# A nanobody against DNA damage-inducible protein I

The target is DNA damage-inducible protein I, a small protein of the bacterial SOS response. The site the nanobody covers combines helices and loops, with hydrophobic side chains lying beside a run of acidic ones.

Target sequence: MFVELIYDKRNFAGLPGARETILNELTKRMQRIFPEAEVRVKPMMTLPAINTDASKHEKELISRTVQEMFEEADMWLTEE

Starting nanobody: DVQLVESGGGLVQAGGSLRLSCAASGFLIRISRMYWGRQAPGKGREWVSDIFEPLGLIYYASSVKGRFTISRDNAKNTLYLQMNNLKPEDTALYYCVKRSRRRGTPHDVWGQGTQVTVSS

Here is the predicted structure of the unmutated complex.
């Protein structure tokens, strides 16, 4: 299984190390539910997307996990 | 300090338009889940629209879809709600919310709201 988050890099401008930080947090959260998942992130100037070979039910769980991850962004992305 | 300050409400005739603003401080709206809600007199709170930039997700309540548009200006750290073709049933206190969690627990921050009154 792979999970690739494409995100709009303009949303994270001015946050140094954002790609690495997002990758580390996403990997941690994905591997709790799918221990063998290969996790990738792709900063682009395009609409965000989740690319995966997961089933429809698994993709719904992946999507909720990513939403929860960013709802907690104050703790892992912007915490001083 | 996380703060949300709404503005742009007022009295408008049915069929008119208003644009609401929500100025945010203490956090970045571009990485946050933000939404607009409203509360009409004597009624419960109603979700109106949300925007979740990290996943590019925008949603609308069926009662406002096609008439309202949620947007943001990241340089001003400001959320907007463009309201077109307003109806008397849109009369409510409109507030913006930062949806957040801390260690899995909801930790939402609410603005005080801006009043929209639509006359027939």
């Amino acid at each position: 299984m792979f999970v690739e988050l494409i995100y709009d890099k303009r949303n994270f401008a001015g946050l140094p190390g954002a790609r690495e930080t997002i990758l580390n947090e996403l990997t941690k959260r994905m591997q709790r539910i799918f221990p063998e998942a290969e996790v990738r992130v792709k900063p682009m100037m395009t609409l965000p997307a989740i690319n995966t070979d997961a089933s429809k039910h698994e993709k719904e769980l992946i999507s909720r996990t990513v939403q929860e991850m960013f709802e907690e962004a104050d703790m892992w992305l912007t915490e001083e | 300090d996380v703060q949300l300050v709404e503005s742009g409400g007022g009295l408008v005739q049915a069929g008119g338009s208003l644009r609401l603003s929500c100025a945010a401080s203490g956090f970045l709206i571009r990485i946050s889940r933000m939404y607009w809600g409203r509360q009409a007199p004597g009624k419960g709170r109603e979700w109106v629209s949300d925007i979740f930039e990290p996943l590019g997700l925008i949603y609308y309540a069926s009662s406002v879809k096609g008439r309202f548009t949620i947007s943001r200006d990241n340089a001003k750290n400001t959320l907007y709600l463009q309201m077109n073709n307003l109806k008397p049933e849109d009369t409510a206190l409109y507030y913006c919310v930062k949806r957040s969690r801390r260690r899995g627990t909801p930790h939402d921050v609410w603005g005080q709201g801006t009043q929209v009154t639509v006359s027939s």

Nothing here is measured in a lab: the structures and the effect of each mutation are computed predictions. Numbering is sequential along each chain and follows no antibody scheme. Each mutant is compared with the baseline, the best design so far.

## The CDR3 and CDR1 contacts

Binder Arg101 in CDR3 rests against target Glu71 and Glu72 and makes a backbone-to-backbone hydrogen bond with Glu71. What happens when R101G removes its side chain? Computed binding goes down sharply. The mutant cannot be placed reliably on the target, so its contacts are unknown. Glycine has the backbone atoms for that bond, which suggests that arginine also contributes through its charge or by holding the loop in shape.

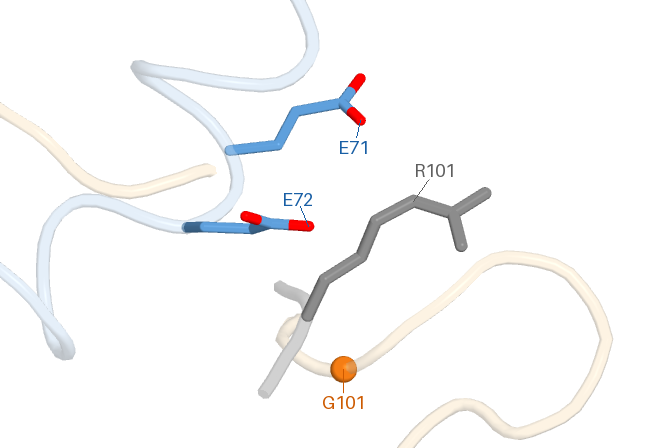
R101G beside target Glu71 and Glu72, with the old side chain in gray, the new residue in orange and the target's residues in blue. Here and below, any dashes link polar atoms that lie close in one sampled model; the text follows the consensus of the predictions, so the two can differ.

In CDR1, binder Ile31 nestles against target Phe12 and Leu77. How does I31D, with a side chain of similar size, fare there? Predicted affinity decreases greatly, and no dependable complex emerges. The likely problem is burying a charge, since aspartate would give up its surrounding water and get little back from these hydrophobic neighbors.

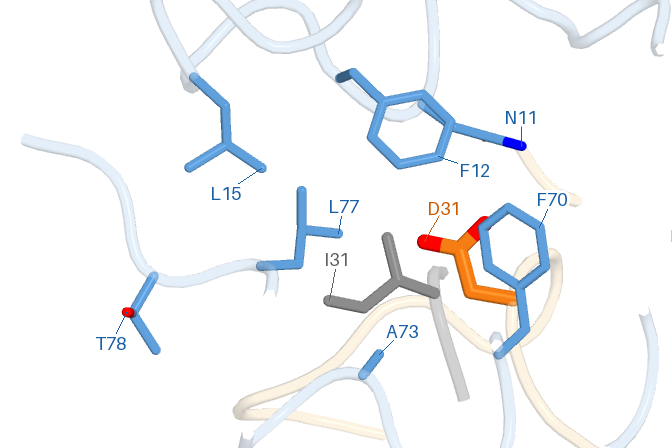
I31D among target residues including Phe12, Leu15, Phe70 and Leu77.

## Around target Asn11 and Glu71

Binder Glu53 in CDR2 hydrogen-bonds to target Asn11 through its backbone. What does a proline do here, in E53P? Computed binding goes up by a large margin, and this mutant becomes the baseline. Pro53 keeps the bond, and neighboring Pro54 gains contact with target Phe12, although binder Arg33 loses its hydrogen bond to target Gln67 and binder Leu55 leaves target Val66. Proline may fix the loop in a fitting shape, and removing a negative charge near an acidic target may also help.

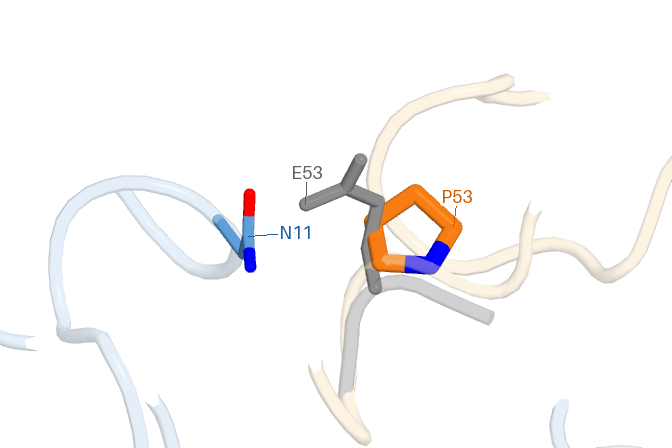
E53P next to target Asn11.

Binder Ser100 in CDR3 only grazes target Glu71 and Asp74. Does S100G make a difference? Predicted affinity decreases steeply. Gly100 has no lasting contact, and the salt bridge to target Asp74 passes from binder Lys98 to Arg101. Over in CDR2, Phe52 loses target Gln67 and Pro54 loses target Phe12. Such scattered changes suggest that a more flexible CDR3 alters how the whole nanobody sits.

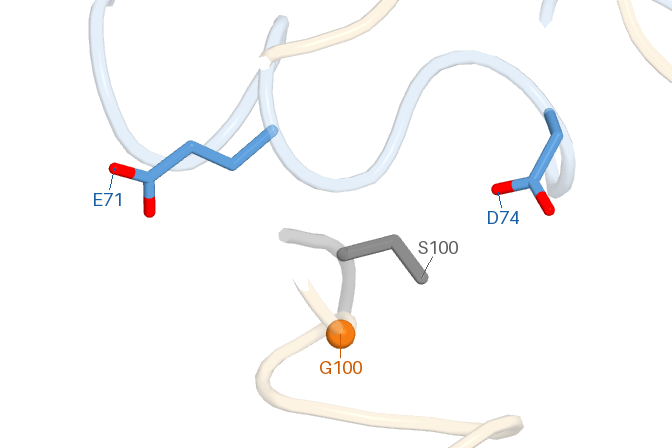
S100G with target Glu71 and Asp74.

Binder Arg30 in CDR1 lies against target Asn11 and hydrogen-bonds to the target backbone at Asn11 and Ala13. What follows from R30L? Computed binding goes down a long way. Leu30 still touches Asn11 but makes no hydrogen bond, and binder Arg101 loses contact with target Glu72. A nonpolar side chain probably leaves the target's backbone without a partner.

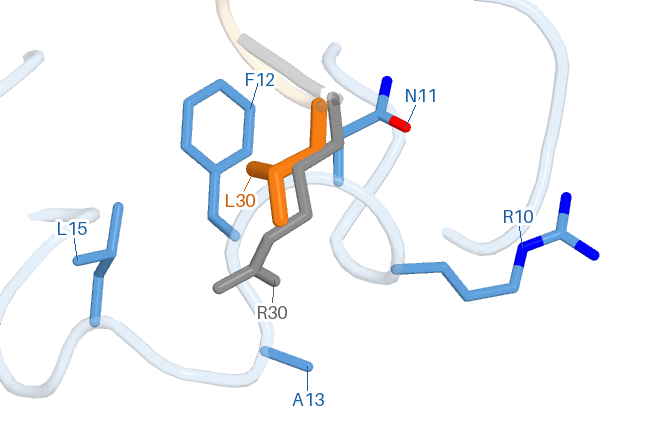
R30L near target Asn11, Phe12 and Ala13.

In the current baseline, binder Arg99 in CDR3 just brushes target Glu71. How does trading its charge for a ring, in R99Y, turn out? Predicted affinity increases, and the baseline now carries E53P/R99Y. Tyr99 settles against Glu71, and binder Ser100 gains a hydrogen bond to target Asp74, while binder Arg101 lets go of target Glu72. The ring plausibly offers a firmer surface than a mobile arginine that makes no salt bridge.

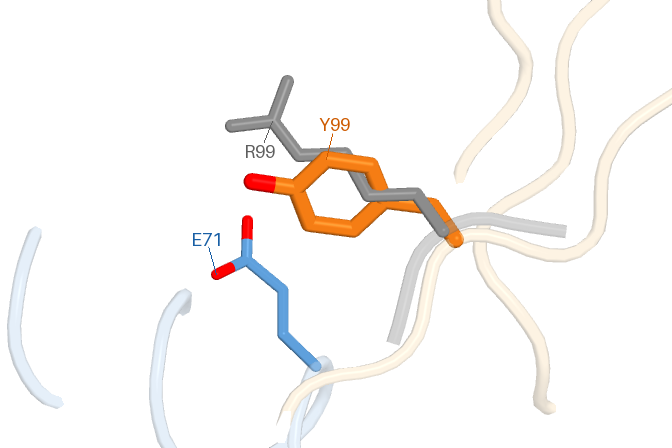
R99Y alongside target Glu71.

## The target's phenylalanines and Met75

Binder Pro54 in CDR2 sits against target Phe12 and Phe70. What comes of P54V, which brings another compact hydrophobic side chain? Computed binding goes down heavily, with no trustworthy arrangement of the two proteins. Hydrophobicity alone seems insufficient, perhaps because proline's ring also sets the turn of the loop.

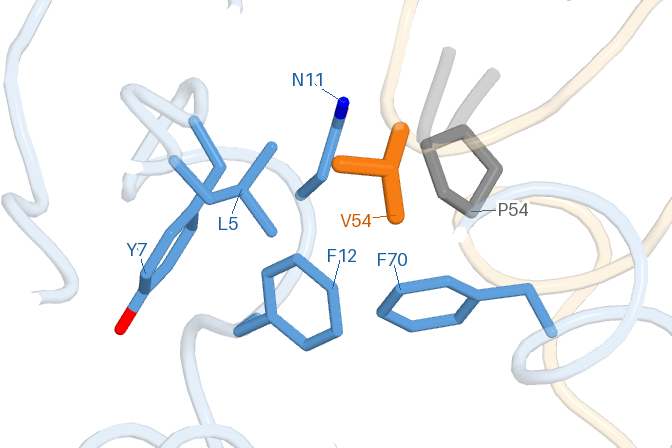
P54V with nearby target residues, including Tyr7, Phe12 and Phe70.

Binder Arg102 in CDR3 leans on target Met75. What is the effect of shortening it with R102N? Predicted affinity decreases. Asn102 still meets Met75, so the contacts do not explain the result. The loss of positive charge near an acidic surface is one possibility.

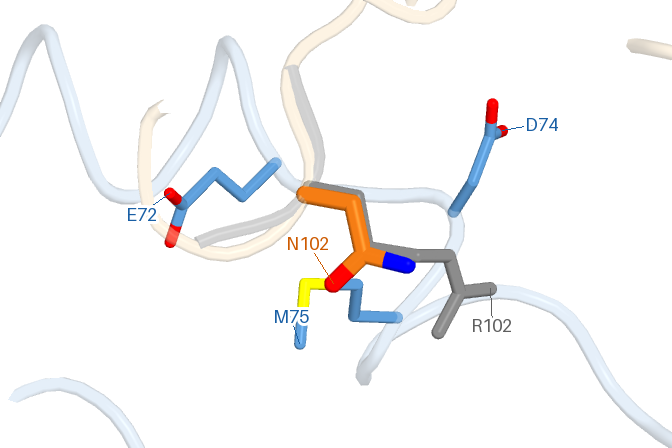
R102N beside target Glu72, Asp74 and Met75.

Back at binder Pro54, against target Phe12 and Phe70, how does the smaller side chain of P54A compare? There is a large decrease in predicted affinity, and the nanobody's placement is again uncertain. Alanine is unlikely to crowd anything, which points toward the missing proline ring as the cause.

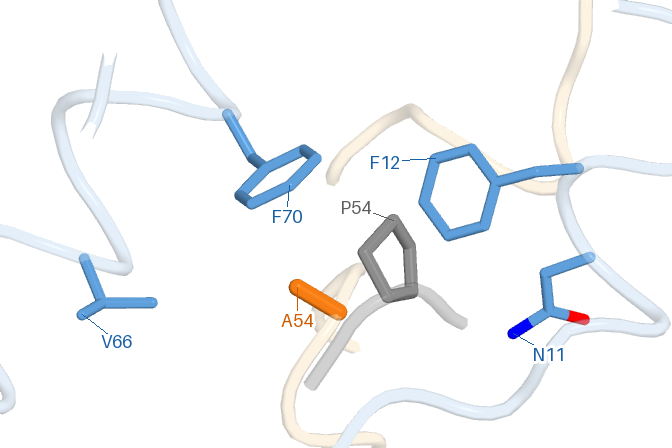
P54A with target Asn11, Phe12, Val66 and Phe70.

And what if P54H offers those same target phenylalanines an aromatic ring in place of proline's? Computed binding goes far down, leaving no reliable structure to inspect. Together, valine, alanine and histidine suggest that this spot depends on proline's particular shape and backbone restraint.

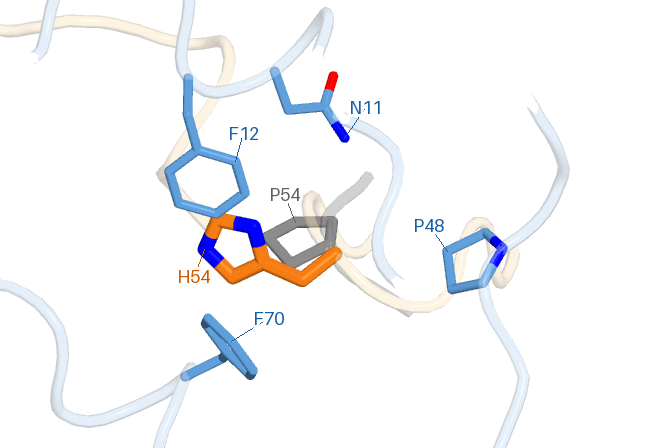
P54H with target Asn11, Phe12, Pro48 and Phe70.

Binder Phe52 in CDR2 now contacts target Phe70 and Glu71. What does the flexible hydrophobic chain of F52M do? Predicted affinity decreases sharply. Met52 lies against target Gln67 instead, and the loop's contacts shift: binder Pro54 trades target Phe12 for Val66, and binder Leu55 trades target Gln67 for Ile50. Target Asn11 loses its hydrogen bond with binder Pro53 and gains one with framework Asn74. The flat phenyl ring probably keeps CDR2 in register.

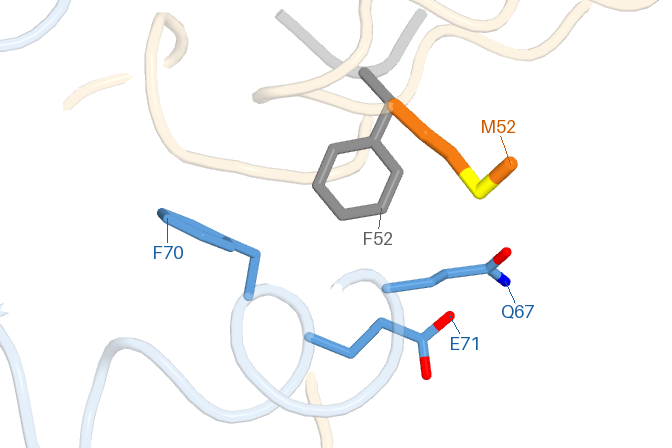
F52M beside target Gln67, Phe70 and Glu71.

## CDR3 along the acidic helix

Binder Arg101 still holds target Glu71 backbone to backbone. How does a tyrosine fare at this position, in R101Y? Computed binding goes down greatly. Tyr101 presses against target Glu71 and Glu72, but its neighbors pay: binder Ser100 and Arg103 lose their hydrogen bonds to target Asp74 and Glu72, respectively, and binder Arg102 leaves target Met75. With the glycine result, this suggests that a long, positive side chain helps seat the whole loop.

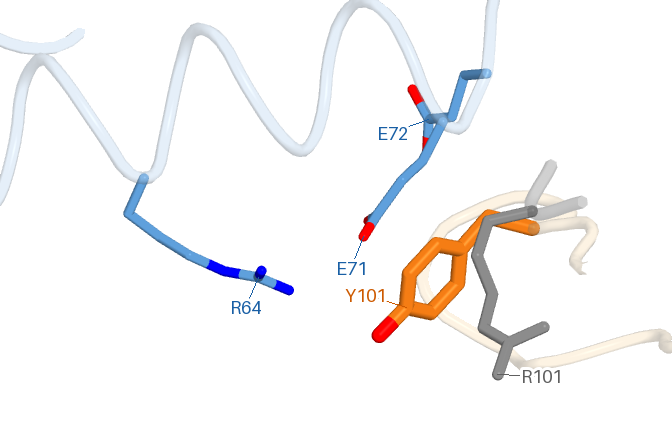
R101Y with target Arg64, Glu71 and Glu72.

One position along, binder Arg102 rests on target Met75, and methionine often pairs with aromatic rings. Which way does R102Y go? Predicted affinity decreases. Tyr102 keeps the Met75 contact, so the contacts again offer no explanation. Tyrosine and asparagine both lack arginine's charge, which fits a longer-range attraction to the target's acidic residues.

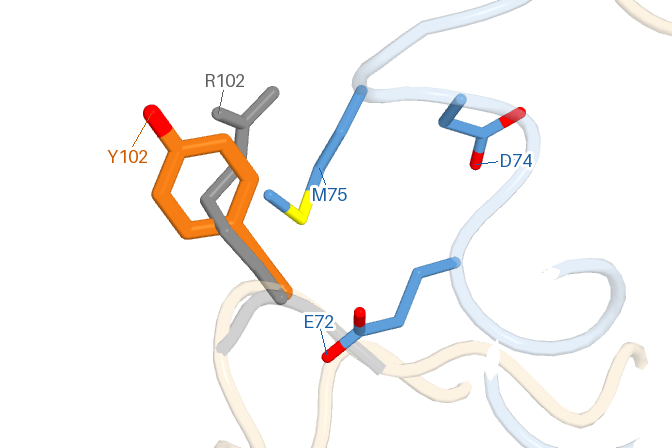
R102Y near target Glu72, Asp74 and Met75.

Binder Gly104 uses its backbone to hydrogen-bond to target Glu72. What happens when G104N adds a polar side chain? Computed binding goes down. The bond survives, and binder Arg101 even gains contact with target Glu71, so the cost is not evident in the contacts. The loop may prefer a backbone shape that glycine adopts most easily.

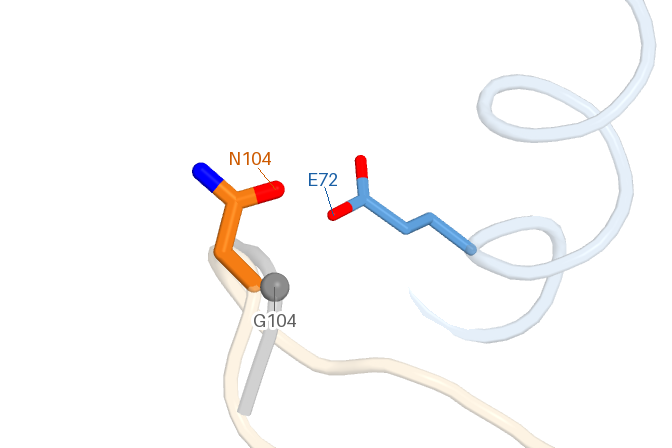
G104N next to target Glu72.

What about G104Y, which puts a broad ring at that same link to target Glu72? Here the decrease in predicted affinity is large. Tyr104 finds no stable contact, binder Arg103 loses target Glu72 and Met75, and binder Ser100 loses its bond to target Asp74. A bulkier residue appears to distort the loop more than asparagine does.

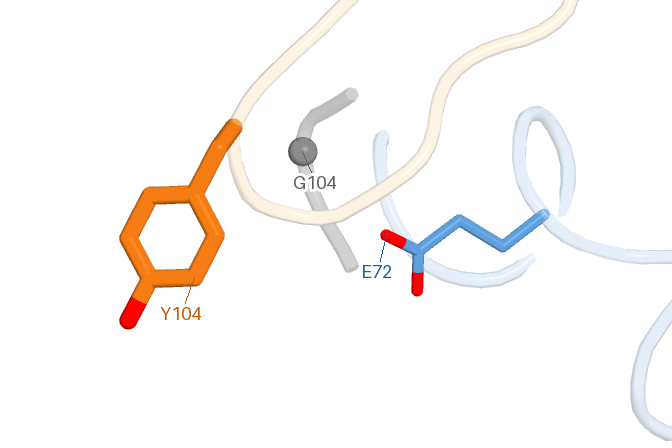
G104Y next to target Glu72.

## The polar contacts of CDR1

Binder Arg30 reaches the target backbone at Asn11 and Ala13. What does R30Y, with a hydroxyl at the end of a ring, make of this position? Computed binding goes down steeply. Tyr30 touches Asn11 without hydrogen-bonding, as leucine does. Its rigid ring probably holds the hydroxyl away from the backbone groups it could pair with.

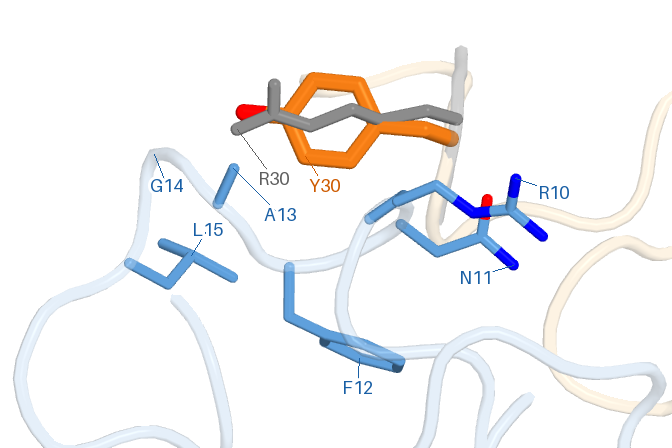
R30Y along the target stretch from Arg10 to Leu15.

Binder Arg33 forms a salt bridge with target Glu71. How does R33H compare? Predicted affinity decreases by a wide margin. His33 makes only glancing contact with Glu71. Being shorter and mostly uncharged at neutral pH, histidine is presumably unable to replace the ion pair.

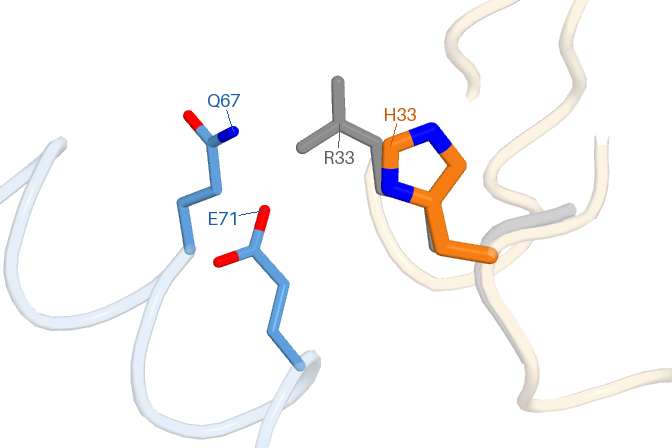
R33H with target Gln67 and Glu71.

What happens if R30S swaps binder Arg30, with its bonds to target Asn11 and Ala13, for a short polar residue? Computed binding goes up, and the mutation joins the baseline. Ser30 lies against Asn11 and hydrogen-bonds to its backbone, although the Ala13 bond is gone. Leucine and tyrosine both lack the Asn11 bond, so it seems to matter more than length or charge. Serine may outdo arginine because it makes that bond without immobilizing a long chain.

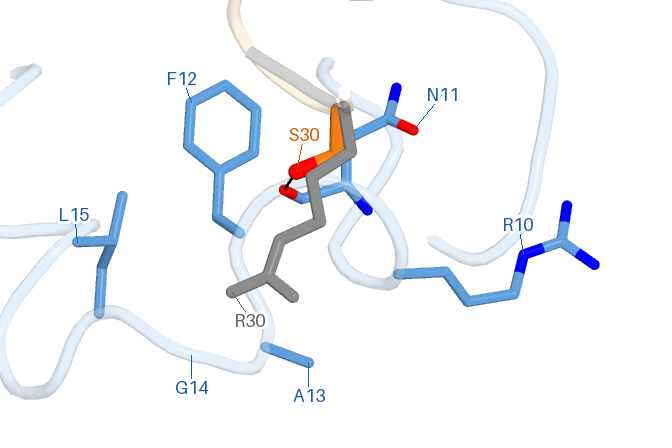
R30S along the target stretch from Arg10 to Leu15.

## The whole interface

The best design overall is E53P/R99Y/R30S. Its predicted affinity is far higher than that of the start, and its interface is modelled with confidence.

Final nanobody: DVQLVESGGGLVQAGGSLRLSCAASGFLISISRMYWGRQAPGKGREWVSDIFPPLGLIYYASSVKGRFTISRDNAKNTLYLQMNNLKPEDTALYYCVKYSRRRGTPHDVWGQGTQVTVSS

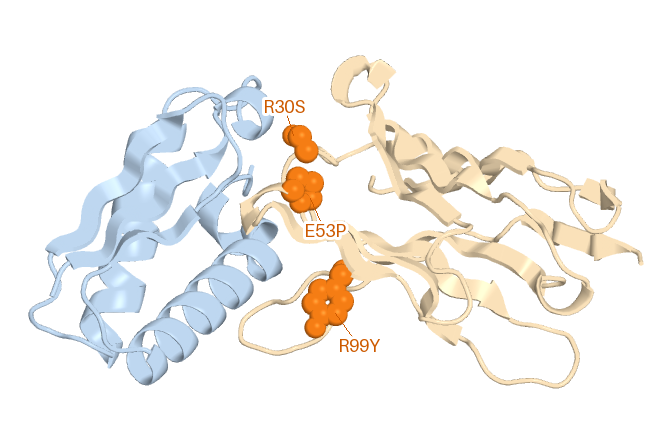
The whole final complex, with the target in pale blue, the binder in pale orange and the side chains changed by E53P/R99Y/R30S as orange spheres.

On the target's hydrophobic patch of Phe12, Leu15, Phe70 and Leu77, the predictions favor nonpolar binder residues of well-defined shape: Ile31, Phe52 and Pro54, with Pro53 likely stiffening CDR2. Beside that patch, they favor a small side chain at binder position 30 that can hydrogen-bond to the backbone of target Asn11.

Along the target's acidic Glu71, Glu72 and Asp74, they favor binder Arg33 for its salt bridge, arginines at 101 and 102, a tyrosine ring at 99, a hydrogen-bonding serine at 100 and glycine at 104. Binder Lys98 also pairs with target Asp74, though no mutant tests it directly.

The predictions argue against placing a negative charge on the hydrophobic patch, replacing the rings at binder positions 52 and 54, or losing the hydrogen bond at 30. They also disfavor removing the positive charge at 33, 101 or 102, putting glycine at 100 or 101, and adding bulk at 104.